An antibody Fv and its variants against the HrcA DNA-binding domain protein

The target is a winged helix-turn-helix transcription repressor HrcA DNA-binding domain-containing protein from Bacillaceae, possibly just one domain of it: MSQQSKKQITEKDKNILKALCELYKEKQSGVGPSEIEQKVGRDKYDAAAYCNLSLKKLIEFNLVEKFPEGKYRPAEKE

The starting binder is an antibody Fv: VH: QITLKESGPTLVKPTQTLTLTCTVSGFSLTGYLVHWIRQPPGKALEWLGVIFSGRGTKYNAAFMSRLTITKDNSKNQVVLTMNNMDPVDTATYYCARSDGAKWLFDYWGQGTLVTVSS VL: DIQMTQSPSSLSASVGDRVTITCKASQDISHALAWYQQKPGKAPKLLIYDASDRQTGVPDRFSGSGYGTDFTFTISSLQPEDIATYFCQQLASTPLTFGQGTKLEIK

Co-folded model of the target and the binder:
């Protein structure tokens, strides 16, 4: 049994995925976490780990792919 | 337990297309990445490419013009197709799994030697 | 592409000896380096990741160190079953690349 079976995609996760999709469409290349943070805007909770937990979850849900360079792209559908 | 096994032809003529199948057991292809790596006799390993848990791929640019990796999650199979084989492509071909975060190759198949000659 | 240069290419040592193998990356890879053991006719086996962390089930005699471009793999007391080729791999960027290997023989 995977511990992640109880996780749900939150509104924060959806916003991060949306920003990644928009950035990837514009660049046509892997997107860094700092670029995503800038796209979604900042508030007092924009710590260094703000995107990292959401990106890890999105990878587990097969919605995001990560490269060794620390860059991300949206997963291809189907 | 967790296994990967490569299958396919062991002898291929120059210009022919190689098709190798990696059959996995003990884990789901929807939760892990599968890579293809080859080792020419007496030489360093060469990473060919990867298929992600969500079906995306990334190929080594040196091979990408003739390389395709696909999978069938329900059959537990990952397929390597490599066009226009040449004698320099003679190597042992491995499939290996990794997670999506660190890309560490924790389980490998036993490998299959593919000889390309007339 | 990041080139991985390994030395020596071959090494002969006695049981109980301390063995050291080095790996140099053509650019900074931080700690993103793994070491593998490959016995003749077998698939590689992961020994060390993140430059210094042992994989589960790997004996304590195997260790790694380094950061940036220069990395060292050590077998503290060589055993007969350690006959193999050892090689490093960088995991800092695609394409993933490997050292050419060090063939270790026991005399």
């Amino acid at each position: 049994m995977s511990q992640q079976s109880k996780k749900q995609i939150t509104e924060k996760d959806k916003n991060i995925l949306k920003a990644l999709c928009e950035l990837y469409k514009e660049k046509q290349s892997g997107v860094g976490p700092s670029e995503i943070e800038q796209k979604v805007g900042r508030d007092k909770y924009d710590a260094a780990a703000y995107c990292n937990l959401s990106l890890k979850k999105l990878i587990e849900f097969n919605l995001v792919e990560k490269f060794p360079e620390g860059k991300y792209r949206p997963a291809e559908k189907e | 337990q967790i296994t990967l096994k490569e299958s396919g032809p062991t002898l291929v003529k120059p210009t022919q297309t190689l098709t190798l199948t990696c059959t996995v057991s003990g884990f789901s292809l929807t939760g892990y990445l599968v890579h293809w790596i080859r080792q020419p006799p007496g030489k360093a390993l060469e990473w060919l490419g990867v298929i992600f848990s969500g079906r995306g791929t990334k190929y080594n640019a040196a091979f990408m013009s003739r390389l395709t990796i696909t999978k069938d999650n329900s059959k537990n199979q990952v397929v390597l197709t490599m066009n226009n084989m040449d004698p320099v492509d003679t190597a042992t071909y491995y499939c290996a799994r990794s997670d999506g975060a660190k890309w560490l190759f924790d389980y490998w198949g036993q490998g299959t030697l593919v000889t390309v000659s007339s | 592409d990041i080139q991985m240069t390994q030395s020596p290419s071959s090494l002969s040592a006695s049981v109980g000896d301390r063995v050291t193998i080095t790996c140099k990356a053509s650019q900074d890879i931080s700690h993103a380096l793994a070491w593998y053991q490959q016995k003749p006719g077998k698939a590689p086996k992961l020994l060390i990741y993140d430059a210094s962390d042992r994989q589960t089930g790997v004996p304590d005699r195997f260790s790694g160190s380094g950061y940036g471009t220069d990395f060292t793999f050590t077998i503290s007391s060589l055993q007969p079953e350690d006959i193999a080729t050892y090689f490093c791999q960088q995991l800092a960027s695609t394409p993933l690349t490997f050292g050419q290997g060090t063939k270790l023989e026991i005399k």

Binder residues are marked HC (heavy chain) or LC (light chain), unmarked residues belong to the target, and numbering is sequential along each chain. All structures and outcomes here are predictions, not measurements.

The site spans a helix, strands and loops. HC T30 and HC S53 hydrogen-bond to loop residue N62. HC F52, HC K58 and HC W103 gather around strand residue F67, while LC S93 and LC T94 meet the following loop at E69.

The first mutant, HC G54H, ranks lower than the start, which serves as the reference until something outranks it. The glycine, in CDR-H2, only grazes N62, E65 and E76, and the histidine mutant cannot be placed reliably. The loop may need glycine's small size or flexibility.

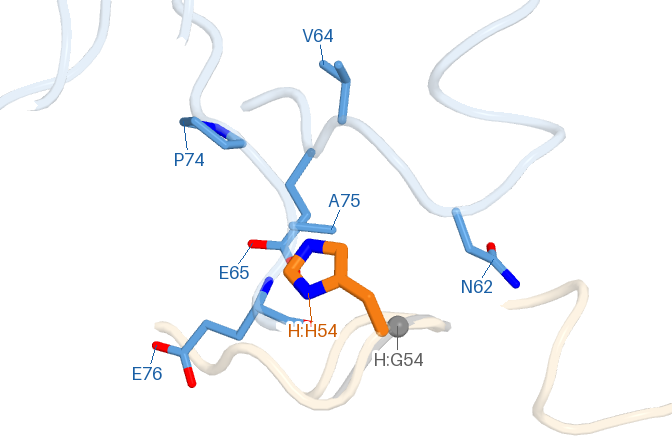
HC G54H overlaid on the reference pose near N62, E65 and E76, with the old side chain gray, the new orange and target residues blue. These views use one predicted model apiece and draw its polar contacts as dashes; the discussion ignores those that don't recur across predictions.

Combining HC T30I with HC F52L is predicted to be strongly deleterious. In the reference, the HC T30 backbone bonds to N62 and the HC F52 ring rests against E65 and F67. The mutant has no dependable pose. Lost aromatic packing is a plausible cause, though neither edit is isolated.

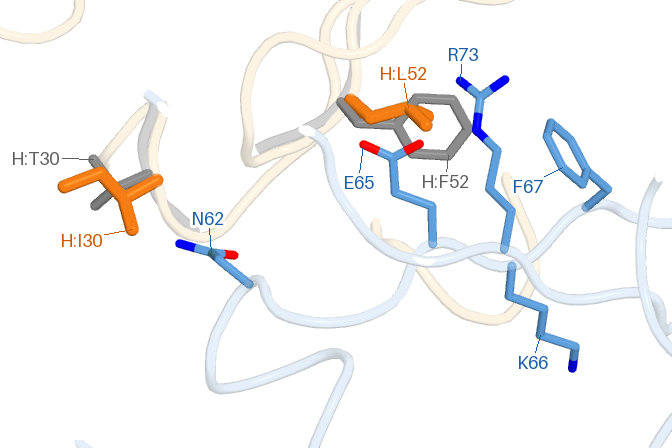
HC T30I and HC F52L overlaid on the reference pose near N62, E65 and F67.

With HC G54R and HC W103F, predicted affinity falls steeply. The CDR-H3 tryptophan hydrogen-bonds to the K66 backbone and lies against F67 and P68. Phenylalanine lacks its ring NH, and arginine may crowd CDR-H2, but no trustworthy model emerges to show either effect.

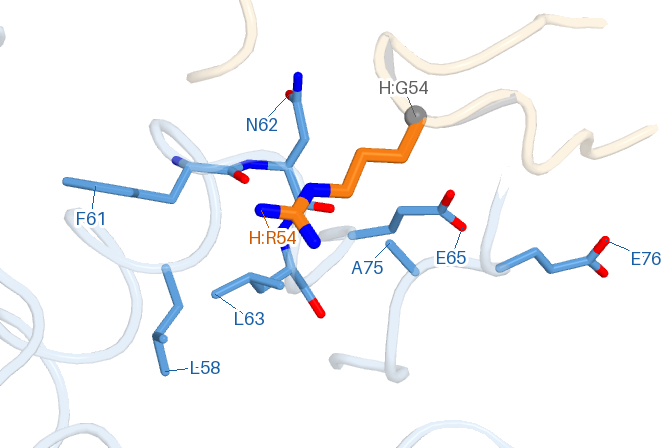
HC G54R overlaid on the reference pose near N62, E65 and E76.

HC S53T together with HC A101L is predicted to be beneficial, and this mutant becomes the reference. Threonine preserves the hydrogen bond to N62. Where alanine offered a backbone bond to K66, leucine leans on helix residues K56 and I59, and HC R55 gains a backbone bond with E76. The added nonpolar contact may help, though the edits cannot be credited separately.

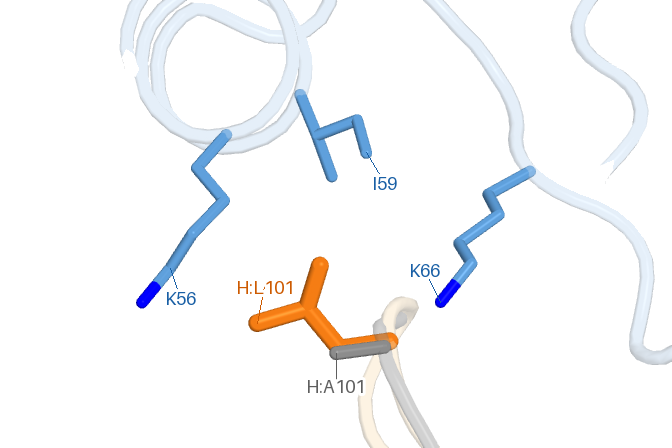
HC A101L with K56, I59 and K66.

LC H31K ranks higher and joins the reference. Neither histidine nor lysine at this CDR-L1 position touches the target consistently, so contacts do not explain the gain.

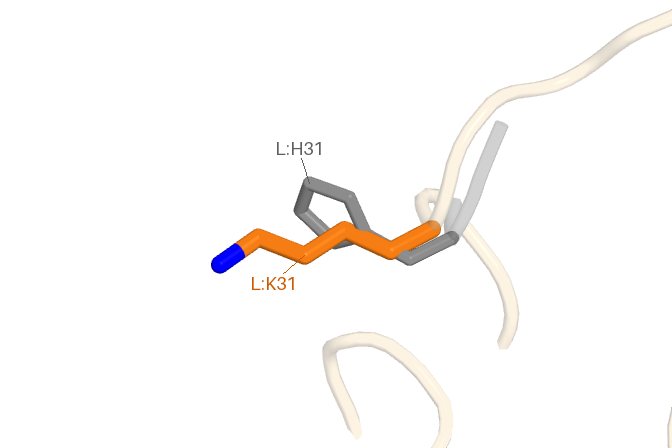
LC H31K, with no target residue near enough to draw.

HC G100H, in CDR-H3, is predicted to be harmful. Glycine hardly reaches I59 and K66, whereas histidine sits against I59 and hydrogen-bonds to its backbone. These contacts look useful and leave the decline unexplained.

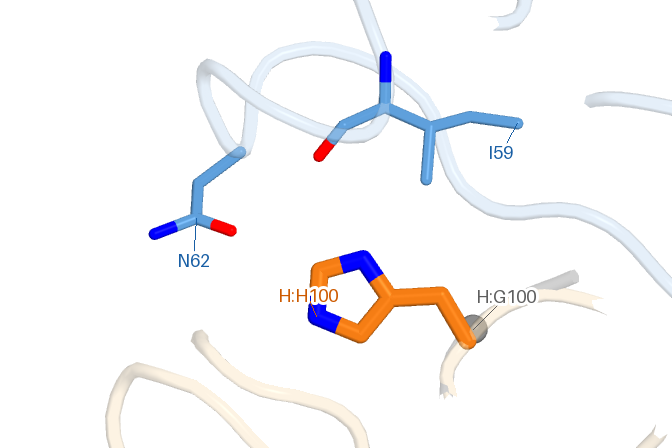
HC G100H beside I59 and N62.

The mutant carrying HC K58F and LC A92L ranks lower. Phenylalanine contacts F67 as lysine did, and leucine keeps alanine's backbone bond with E69. Neither nonpolar side chain finds a new partner, while the bond between HC R55 and E76 disappears.

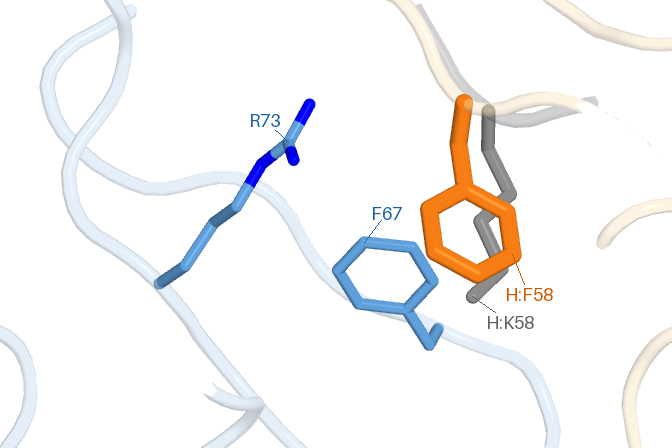
HC K58F with F67 and R73.

When HC K58E is paired with LC S30K, predicted affinity falls. Glutamate stays against F67 and adds a salt bridge to R73, while LC position 30 makes no lasting contact either way. HC R55 again loses its bond with E76. An attractive charge pair is not enough to improve this mutant.

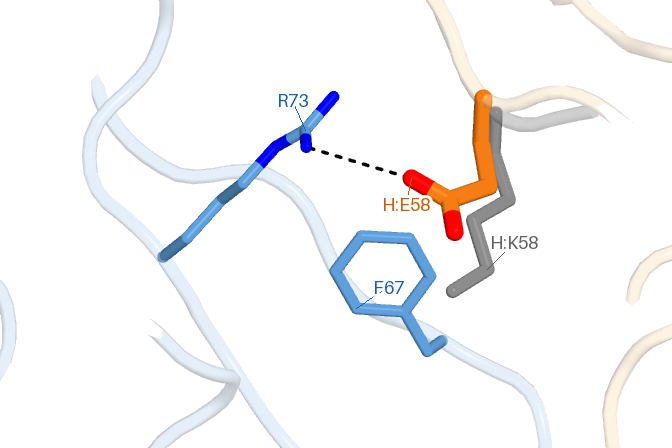
HC K58E with F67 and R73.

HC G56S plus LC T94S is predicted to be deleterious. The HC serine hydrogen-bonds to E65, which glycine only brushed. The LC serine retains the bonds to E69 but, lacking threonine's methyl group, gives up contact with P68. The bond from HC R55 to E76 also goes, and either edit could be responsible.

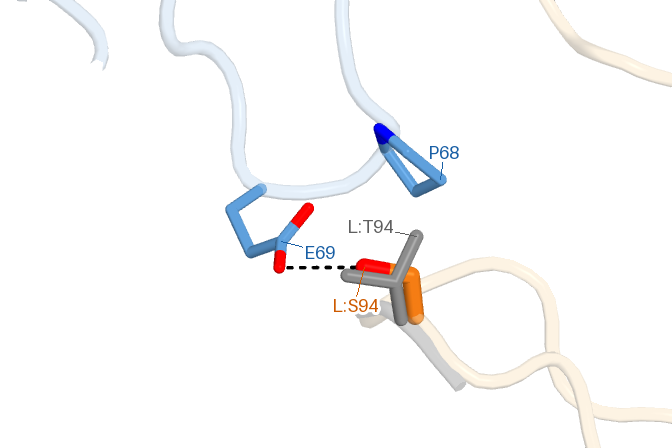
LC T94S beside P68 and E69.

HC T53E alone ranks far lower. Threonine hydrogen-bonds to N62, as serine did before it, but with glutamate the complex cannot be modelled with confidence. The position probably suits a short hydroxyl side chain and cannot accommodate a longer, charged one.

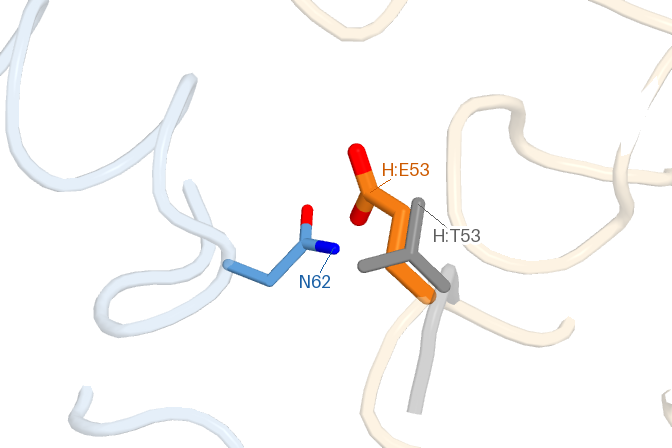
HC T53E overlaid on the reference pose beside N62.

Together, HC W103E and LC T94M are predicted to be very harmful. The original residues both touch P68, with tryptophan bonding to the K66 backbone and threonine to E69. No reliable pose results. Glutamate presumably cannot replace a broad aromatic surface, and methionine has no hydroxyl to offer E69.

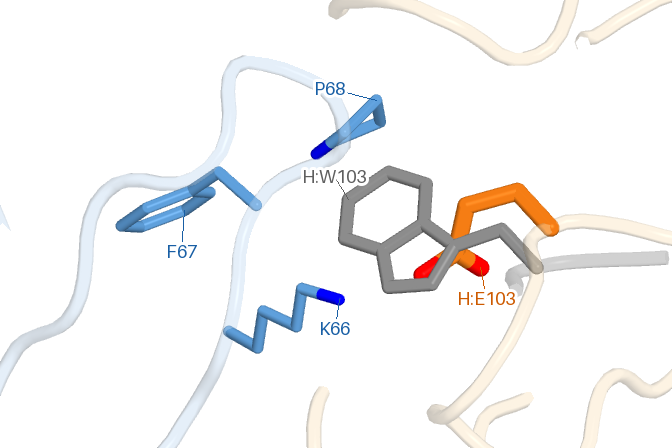
HC W103E overlaid on the reference pose near K66, F67 and P68.

For HC F52H with HC R55K, predicted affinity falls sharply. In the reference, phenylalanine covers E65 and F67, and arginine runs along K77 and E78 while its backbone bonds with E76. The mutant's placement is uncertain. Both replacements of HC F52 accompany large losses, suggesting that its nonpolar ring matters, though each comes with another edit.

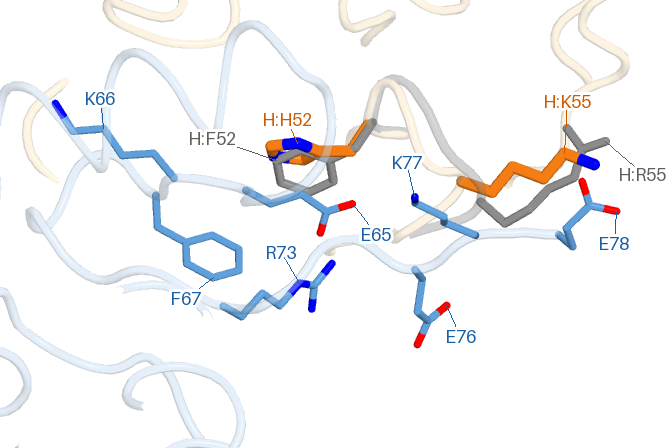
HC F52H and HC R55K overlaid on the reference pose near E65, F67, E76, K77 and E78.

HC R55Y combined with HC L101I ranks lower. Tyrosine touches and hydrogen-bonds to E78 but drops arginine's contacts with E76 and K77. Isoleucine keeps I59, loses K56 and makes a backbone bond to K66. The exchanges appear unfavorable in sum.

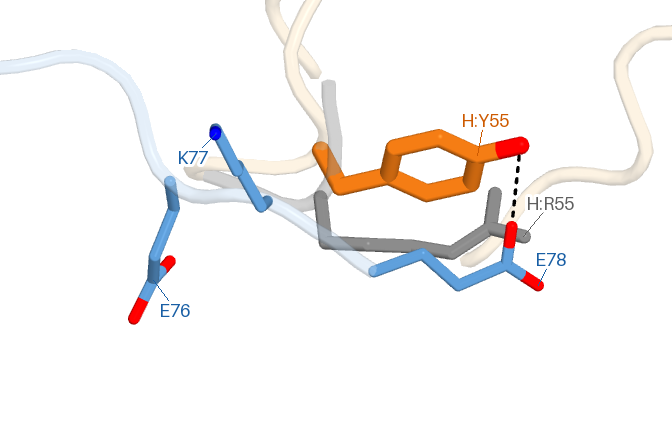
HC R55Y with E76, K77 and E78.

With HC G100K and LC T94S, predicted affinity rises, and both edits enter the reference. Where glycine made little contact, lysine lies along I59 and hydrogen-bonds to N62 and the backbones of I59 and E60. HC T53 also settles against N62. The LC serine keeps a side-chain bond to E69 but loses its backbone bond and the P68 contact. Since LC T94S also appears in a lower-ranked mutant, lysine is the likelier contributor. Its flexible chain and positive tip may suit the helix's carbonyls better than histidine's ring does.

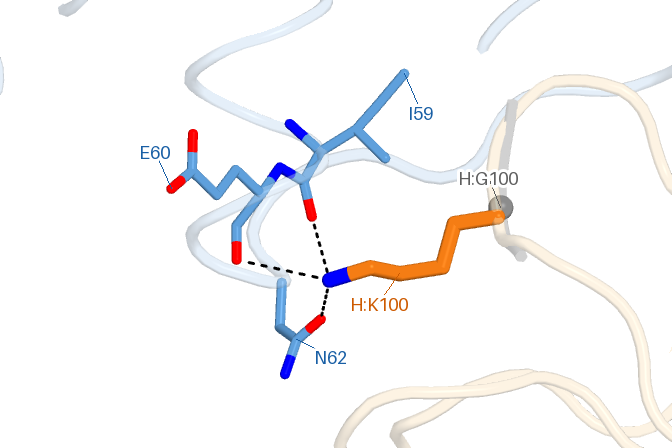
HC G100K with I59, E60 and N62.

The pairing of HC G54D and HC G56N is predicted to be deleterious. Both glycines only skim the target. Aspartate forms a salt bridge with R73, touches A75 and bonds to the E76 backbone, but sits near negatively charged E65. Asparagine meets R73 and bonds to E76. Nearby, HC T53 leaves N62 for E65, and HC R55 trades packing against E78 for a salt bridge. Repulsion and the lost N62 contacts may outweigh the additions.

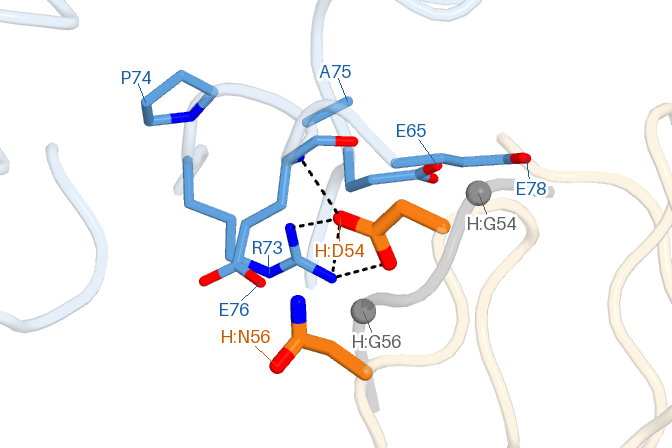
HC G54D and HC G56N with E65, R73, A75, E76 and E78.

The best design overall carries HC S53T, HC G100K, HC A101L, LC H31K and LC T94S. It ranks far higher than the start, and its interface is modelled with confidence.

Its sequence is: VH: QITLKESGPTLVKPTQTLTLTCTVSGFSLTGYLVHWIRQPPGKALEWLGVIFTGRGTKYNAAFMSRLTITKDNSKNQVVLTMNNMDPVDTATYYCARSDKLKWLFDYWGQGTLVTVSS VL: DIQMTQSPSSLSASVGDRVTITCKASQDISKALAWYQQKPGKAPKLLIYDASDRQTGVPDRFSGSGYGTDFTFTISSLQPEDIATYFCQQLASSPLTFGQGTKLEIK

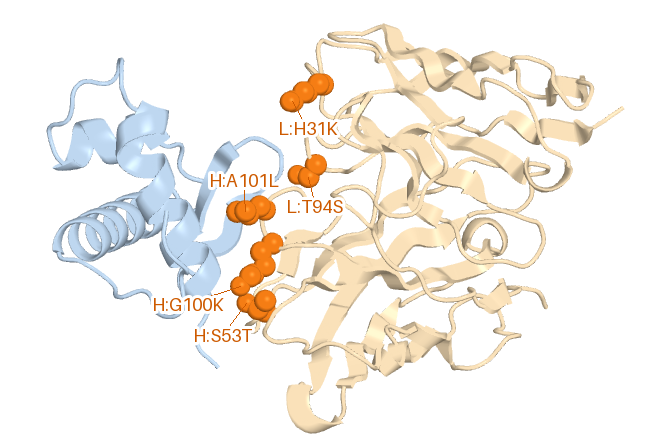
The whole final complex, with the target pale blue, the binder pale orange and side chains that differ from the start as orange spheres.

Against this target, the predictions favor an aromatic core, with HC F52 on E65 and F67 and HC W103 spanning K66 to P68. They favor short hydroxyl side chains at HC 53 for N62 and at LC 94 for E69. Facing the helix around I59, the preferred combination is lysine at HC 100 and leucine at HC 101. Lysine at LC 31 is favored too, without a steady contact.

The predictions also favor retaining HC R55 by E78, HC K58 on F67, and the glycines at HC 54 and HC 56, although much of that evidence comes from paired edits. They argue against shrinking the aromatic core, putting glutamate at HC 53, or adding polar contacts in CDR-H2 at the expense of those its neighbors already make.